A proline in a loop between helices, with glutamates and arginines nearby, marks this site on the NIF system FeS cluster assembly NifU N-terminal domain-containing protein from Bacteria candidate phyla. The binder was an antibody Fv. All structures and binding outcomes here were computed, and none was measured in an assay.

Target: MVYSTVIRDRFRHPRFRGRIPEPQAAFEDVNPLCGDRIRIECRIVNGTLSDARHHGDSCAICAASADMLLEMVVGRATDEAAAVPAAAVIERLEAEIRPTRMRCVTLPISVLHSALSAVKAPPR

Starting antibody: VH: QVQLQQWGAGLLKPSETLSLTCAVYGGSFSGYYWSWIRQPPGKGLEWIGEIKHSGRTKYNPSLKSRVTMSVDTSKNQFSLKVSSVTAADTAVYFCARIDRVNRAMDVWGKGTTVTVSS VL: QSVLTQPPSASGTPGQRVSISCSGSSSDVGYPNVWWYQQLPGTAPKLLIFGNNRRPSGVPDRFSGSKSGTSASLAISGLRSEDEADYYCAAEGLITAHIVFGTGTKVTVL

Here is the predicted structure of the unmutated complex.
């Protein structure tokens, strides 16, 4: 597998790396096979993901996937952000992802899902 | 409001090439992905393929050898060609928009009926 | 080839709850997202559900989706005559991003 220009750029120059002071939603997880660790922190305003940041210790694919994921979903409804298909992220990475590396892409997706699923639902 | 308008020849003979075009009005062309889907009479939906603004494609493996999709970004249009048609290609053909985040086909054309004579 | 199997038909009377199953026969199909589309007679399909259980704006909350493993379900509560339509699930290959539609279910309101 060859890293794409997009993966290299996002790994070296992430646009959404950082922290959210007192986030409304946050979750952290690791890929048990390789030890990649990603934490995502979220700011939510009226059901919209107004800001999100990632940090952790991870490979280039995982870091780029997290950065691209957050770029895609900031400004969108939390419902959409919580359910991003892996294909949407892979298309943005502009690379073929081998099955053995797919967890590098899915880890940030599952972390964001878990972060947003832990948010207390407003009363109906 | 985004609208998809589709057209093309509706009656073909076996071995001819099916050619359909879909034009996008009232919205971003480059911000979405574009798809063709078909539905034979009385049957279910079958995904044909997906194309990006860049011209990159993905095709249903069962149709890949006969299908070509293309884009014309200056006209906000995308097209489908199916070569070597048979009666099995008789169907209503739909174009659709794919959202880049949720991957849903959230806007559809009205459909074009294509009949391949036997 | 991936196959998403749905019952060919389902029926109910107004006010009842109708459920439609959608199950995959390969690993590509059961993961991780399912979409649902409604097709009223003579019309193009319309998006009902994305992300297994999320409703786009304008879809009534009596339509709900769920997913457990390789099996997904669409439920229509408070069934109405205008719900008489064909319903299709869809899924996407994890690696290939190829889209597969389910076999379709005709819902009849008695």
């Amino acid at each position: 597998m060859v890293y794409s220009t997009v993966i290299r750029d996002r790994f070296r120059h992430p646009r959404f790396r950082g922290r959210i002071p007192e986030p409304q939603a946050a979750f952290e997880d690791v890929n048990p096979l390789c030890g990649d660790r990603i934490r995502i922190e979220c700011r939510i305003v009226n059901g919209t993901l107004s800001d999100a940041r990632h940090h952790g210790d991870s490979c280039a694919i995982c870091a780029a996937s997290a950065d691209m994921l957050l770029e895609m979903v900031v400004g969108r409804a939390t419902d959409e952000a919580a359910a991003v298909p892996a294909a949407a992220v892979i298309e943005r990475l502009e690379a073929e992802i081998r099955p053995t590396r797919m967890r590098c892409v899915t880890l940030p997706i599952s972390v964001l899902h878990s972060a947003l699923s832990a948010v207390k639902a407003p009363p109906r | 409001q985004v609208q998809l308008q589709q057209w093309g020849a509706g009656l073909l003979k076996p071995s001819e090439t099916l050619s359909l075009t879909c034009a996008v009005y009232g919205g971003s062309f480059s911000g979405y992905y574009w798809s063709w889907i078909r539905q034979p009479p009385g049957k279910g939906l079958e995904w044909i393929g997906e194309i990006k603004h860049s011209g990159r494609t993905k095709y249903n493996p069962s149709l890949k050898s006969r299908v070509t999709m293309s884009v014309d970004t200056s006209k906000n249009q995308f097209s489908l060609k199916v070569s070597s048609v048979t009666a099995a290609d008789t169907a209503v053909y739909f174009c659709a928009r794919i959202d880049r985040v949720n991957r849903a086909m959230d806007v559809w054309g009205k459909g074009t009926t294509v009949t391949v004579s036997s | 080839q991936s196959v998403l199997t749905q019952p060919p038909s389902a029926s109910g009377t107004p006010g009842q709850r109708v459920s439609i199953s959608c199950s995959g026969s390969s690993s590509d199909v059961g993961y991780p997202n399912v979409w649902w589309y409604q097709q009223l007679p003579g019309t193009a399909p319309k998006l009902l559900i994305f992300g297994n259980n999320r409703r786009p704006s304008g879809v009534p909350d009596r339509f709900s989706g769920s997913k457990s493993g390789t099996s997904a379900s669409l439920a229509i509560s408070g069934l109405r005559s205008e719900d008489e339509a064909d319903y299709y699930c869809a899924a996407e290959g994890l690696i290939t991003a190829h889209i597969v539609f389910g076999t379709g279910t005709k819902v009849t309101v008695l």

The prefixes H: and L: mark the antibody's heavy and light chains, numbered sequentially along each; unprefixed residues belong to the target. Each design carried one new mutation and was compared with the baseline, the best design so far.

## Design 1: H:Asn102→Asp

Following H:Asn102→Asp, the antibody was predicted to bind far less tightly than the starting baseline. This CDR-H3 asparagine had formed a hydrogen bond with Glu80. Aspartate has a similar shape but replaces the donor amide with a negative charge, which probably repelled the glutamate. The mutant could not be placed reliably on the target.

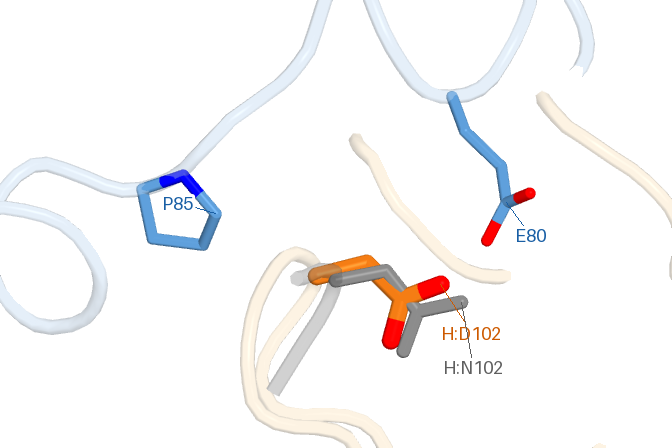
H:Asn102→Asp is overlaid on the earlier design's pose near Glu80 and Pro85, with the old side chain gray, the new one orange and target residues blue. Here and below, any dashes link polar atoms that lie close in one sampled model; the discussion ignores those that don't recur across predictions.

## Design 2: H:Lys52→Phe

Carrying H:Lys52→Phe, the modelled complex appeared much less stable than the baseline. The CDR-H2 lysine had lain against Glu91 and formed a salt bridge with it. No dependable arrangement emerged for phenylalanine, plausibly because an uncharged ring could not replace that pairing.

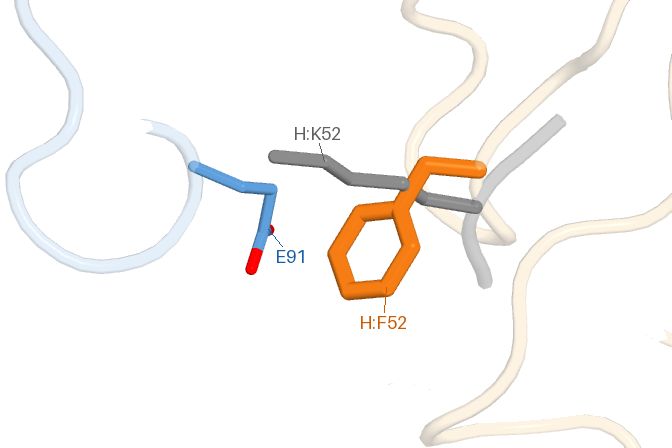
H:Lys52→Phe is shown beside Glu91.

## Design 3: L:Gly51→Ala

In terms of predicted binding, L:Gly51→Ala made the antibody far inferior to the baseline. The CDR-L2 glycine had only grazed Ala83, and the mutant's position on the target was uncertain. So faint a contact explained little. There may have been no room for a methyl group, or the loop may have needed a backbone shape that glycine adopts easily.

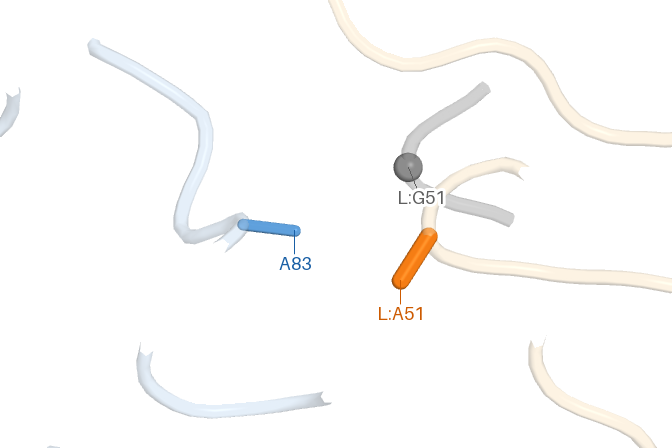
L:Gly51→Ala is shown next to Ala83.

## Design 4: L:Phe50→Asn

With L:Phe50→Asn, affinity was expected to fall sharply. Although a framework residue, the phenylalanine had rested against Glu80. The smaller, polar asparagine probably could not supply the same broad surface, though the model was too uncertain to show its contacts.

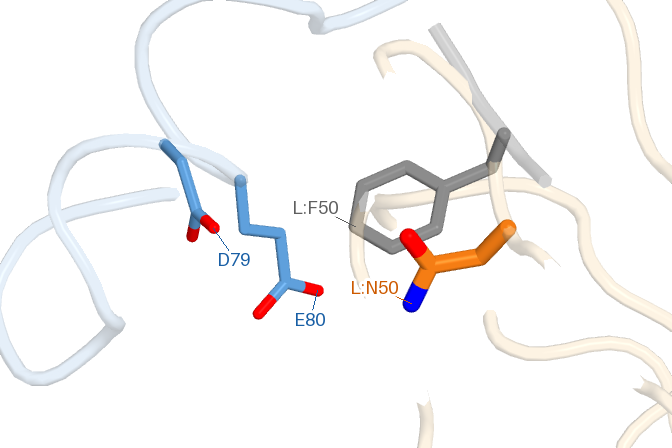
L:Phe50→Asn is drawn with Asp79 and Glu80.

## Design 5: L:Gly51→Leu

After L:Gly51→Leu, the antibody was predicted to bind much more weakly. A branched side chain replaced the glycine that had brushed Ala83, and again no trustworthy structure resulted. Together with the alanine result, this suggested that the position had trouble accommodating any side chain.

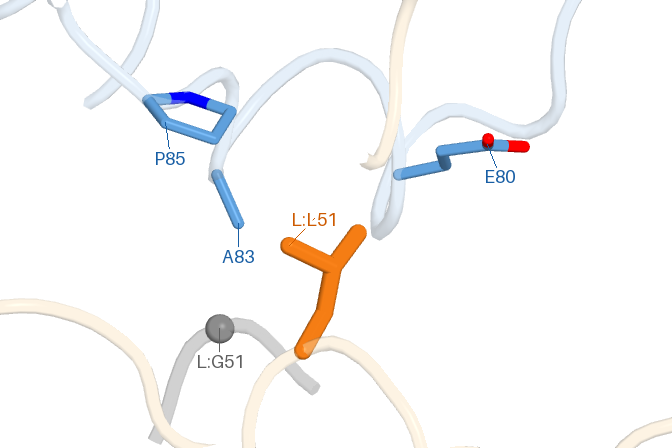
L:Gly51→Leu is shown among Glu80, Ala83 and Pro85.

## Design 6: L:Arg54→Tyr

With L:Arg54→Tyr in place, the computed complex appeared more stable, and this design became the baseline. The CDR-L2 arginine had leaned on Asp79 and formed a salt bridge with it. Tyrosine gave up the charge pairing but lay against both Asp79 and Ala83. Meanwhile, L:Phe50 gained contact with those same residues, and H:Arg103 reached Ala87. A flat ring covering this patch seemed to be worth more than the salt bridge.

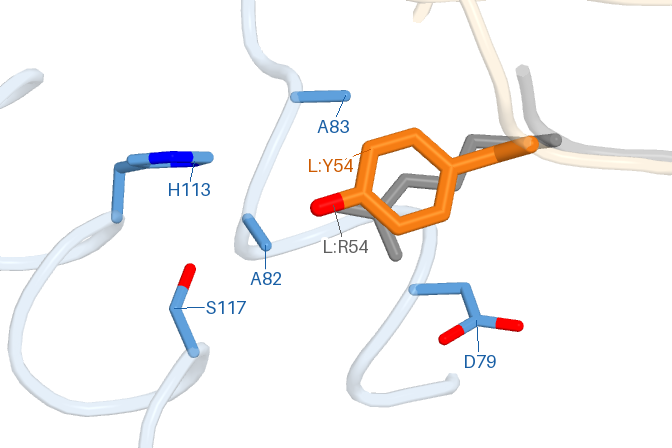
L:Arg54→Tyr is shown with Asp79, Ala82, Ala83, His113 and Ser117.

## Design 7: H:Val101→Tyr

As a binder, the H:Val101→Tyr design was predicted to be far inferior to the new baseline. The compact CDR-H3 valine had nestled against Arg76. Aromatic rings can stack on arginine, but this mutant had no well-defined binding mode, perhaps because tyrosine needed more room than was available.

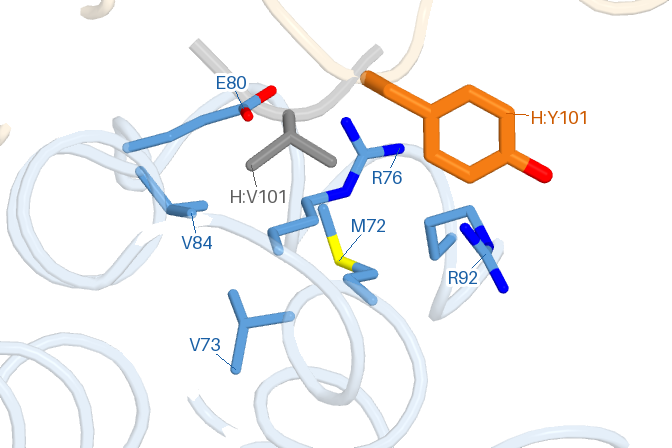
H:Val101→Tyr is drawn amid target residues including Met72, Arg76 and Glu80.

## Design 8: H:Asn102→Trp

With H:Asn102→Trp, predicted affinity dropped steeply. Asparagine had still been hydrogen-bonded to Glu80, whereas tryptophan's contacts could not be established. Tryptophan is neutral and can also donate a hydrogen bond, so its bulk was the likelier problem.

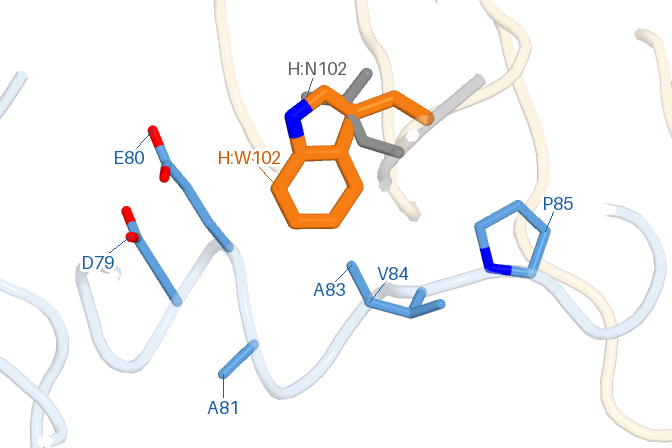
H:Asn102→Trp is shown near Asp79, Glu80, Ala83 and Pro85.

## Design 9: H:Val101→Phe

Following H:Val101→Phe, the antibody was expected to hold the target far less tightly. No credible arrangement replaced the one in which valine met Arg76. Since phenylalanine lacks tyrosine's hydroxyl and also fared badly, the large ring they share was probably at fault.

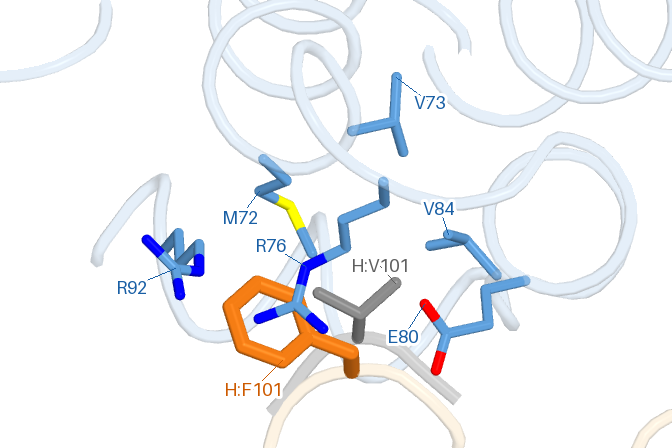
H:Val101→Phe is shown with Met72, Arg76, Glu80 and neighbouring target residues.

## Design 10: L:Pro32→Asp

Carrying L:Pro32→Asp, the modelled complex appeared more stable, and the mutation joined L:Tyr54 in the baseline. The CDR-L1 proline had made no lasting contact with the target. Aspartate formed a hydrogen bond to the backbone of Ala86, where a helix begins just after Pro85. Backbone amides in a helix's first turn lack their usual partners and suit a carboxylate well. That gain apparently outweighed the loss of contact between L:Leu94 and Met102.

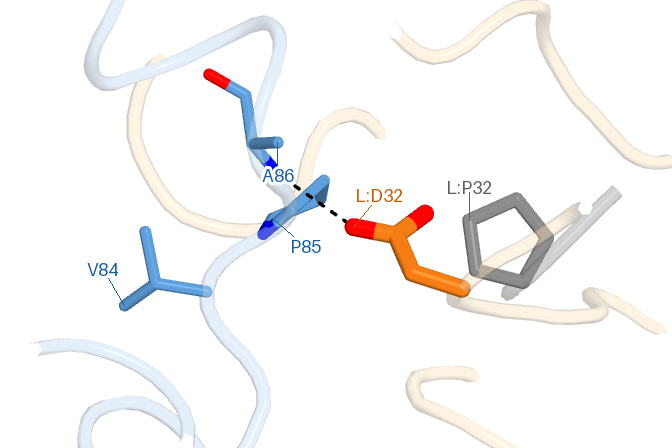
L:Pro32→Asp is shown beside Val84, Pro85 and Ala86.

## Design 11: L:Tyr54→Lys

For predicted binding, L:Tyr54→Lys made the antibody inferior to the baseline, so tyrosine stayed. Lysine still touched Asp79 but no longer Ala83, and L:Phe50 lost its contact with Asp79. Both lysine and arginine had now trailed tyrosine, suggesting that surface coverage mattered more here than a complementary charge.

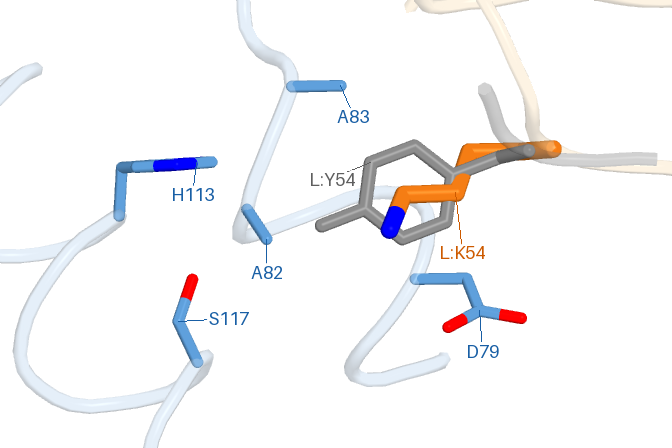
L:Tyr54→Lys is drawn with Asp79, Ala82, Ala83, His113 and Ser117.

## Design 12: H:Arg103→Met

With H:Arg103→Met, computed affinity decreased greatly. The CDR-H3 arginine had stretched across Pro85, Ala87 and Ala88. Methionine kept Pro85 and Ala88 but missed Ala87, while L:Asn33 gained contact with Pro85. These modest shifts did not explain so large a decline, and arginine's charged tip may have mattered in some less direct way.

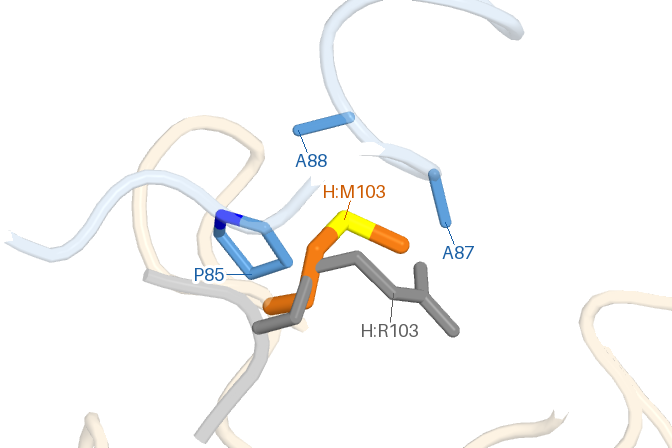
H:Arg103→Met is shown with Pro85, Ala87 and Ala88.

## Design 13: H:Asn102→Thr

Following H:Asn102→Thr, the antibody was predicted to bind more tightly, and the mutation was carried forward. Threonine sat against Glu80, replacing asparagine's hydrogen bond with a packing contact, and L:Asp32 settled onto Pro85 and Ala86. The improvement came even though H:Tyr33 lost contact with Glu91, L:Ile95 left Pro99, and H:Glu50 approached the like-charged Glu91. Alongside aspartate and tryptophan, this suggested that a small, neutral side chain mattered more than the hydrogen bond itself.

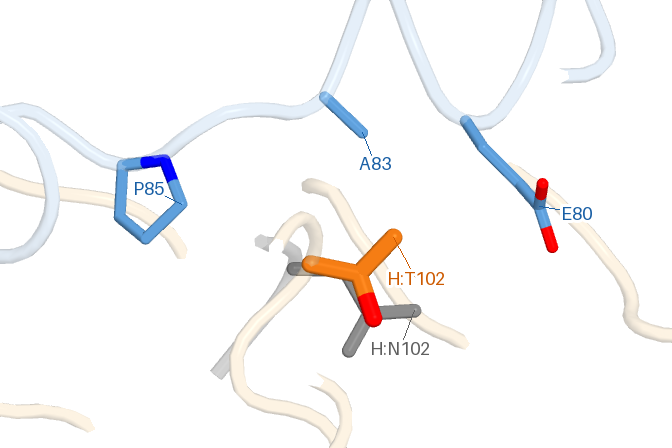
H:Asn102→Thr is shown near Glu80, Ala83 and Pro85.

## Design 14: H:Arg100→Tyr

Bearing H:Arg100→Tyr, the modelled complex appeared about as stable as the baseline, which was retained. The CDR-H3 arginine had been near the similarly positive Arg92. Tyrosine removed that pairing but only skimmed Met72, Arg76, Ala88 and Arg92. Elsewhere, Glu91 regained H:Tyr33, formed a salt bridge with H:Arg56 and was no longer close to H:Glu50, while H:Val101 met Glu80. However, L:Asp32 lost its packing against Pro85 and Ala86, so gains and losses may have cancelled.

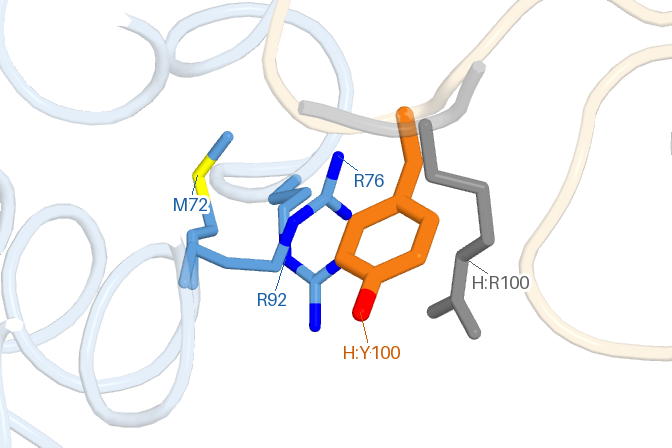
H:Arg100→Tyr is drawn with Met72, Arg76 and Arg92.

## The resulting antibody

Design 13 ranked best overall. It combined L:Arg54→Tyr, L:Pro32→Asp and H:Asn102→Thr, and was predicted to bind far better than the starting antibody.

Final antibody: VH: QVQLQQWGAGLLKPSETLSLTCAVYGGSFSGYYWSWIRQPPGKGLEWIGEIKHSGRTKYNPSLKSRVTMSVDTSKNQFSLKVSSVTAADTAVYFCARIDRVTRAMDVWGKGTTVTVSS VL: QSVLTQPPSASGTPGQRVSISCSGSSSDVGYDNVWWYQQLPGTAPKLLIFGNNYRPSGVPDRFSGSKSGTSASLAISGLRSEDEADYYCAAEGLITAHIVFGTGTKVTVL

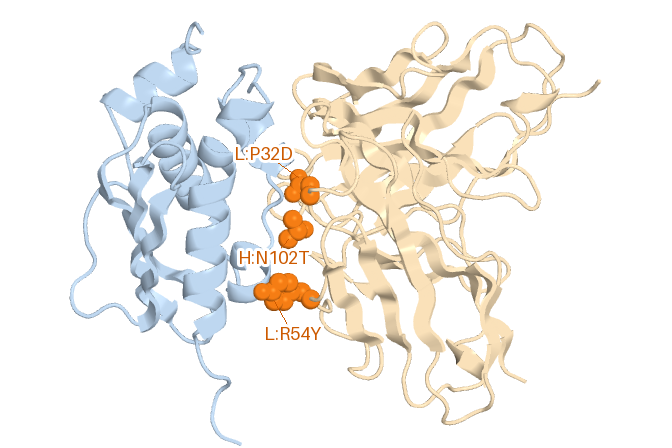
The whole final complex is shown with the target pale blue, the antibody pale orange and side chains that differ from the start as orange spheres.

The predictions favored aromatic rings at L:50 and L:54 over the stretch from Asp79 to Ala83, a small neutral residue such as threonine at H:102 against Glu80, and aspartate at L:32 to accept backbone hydrogen bonds from Ala86 and Ala87. They also favored keeping arginine at H:103 across Pro85 and Ala88, compact valine at H:101 against Arg76, and lysine at H:52 paired with Glu91. H:Lys58 also paired with Glu91, and L:Asn33 and L:Trp35 bordered Pro85, though these were never varied.

The changes to avoid, by the same predictions, were adding a side chain at L:51, a ring at H:101, or bulk or negative charge at H:102. Trading the light-chain rings for asparagine at L:50 or a positive residue at L:54 was also costly, as was replacing H:Lys52 or H:Arg103 with a hydrophobic residue.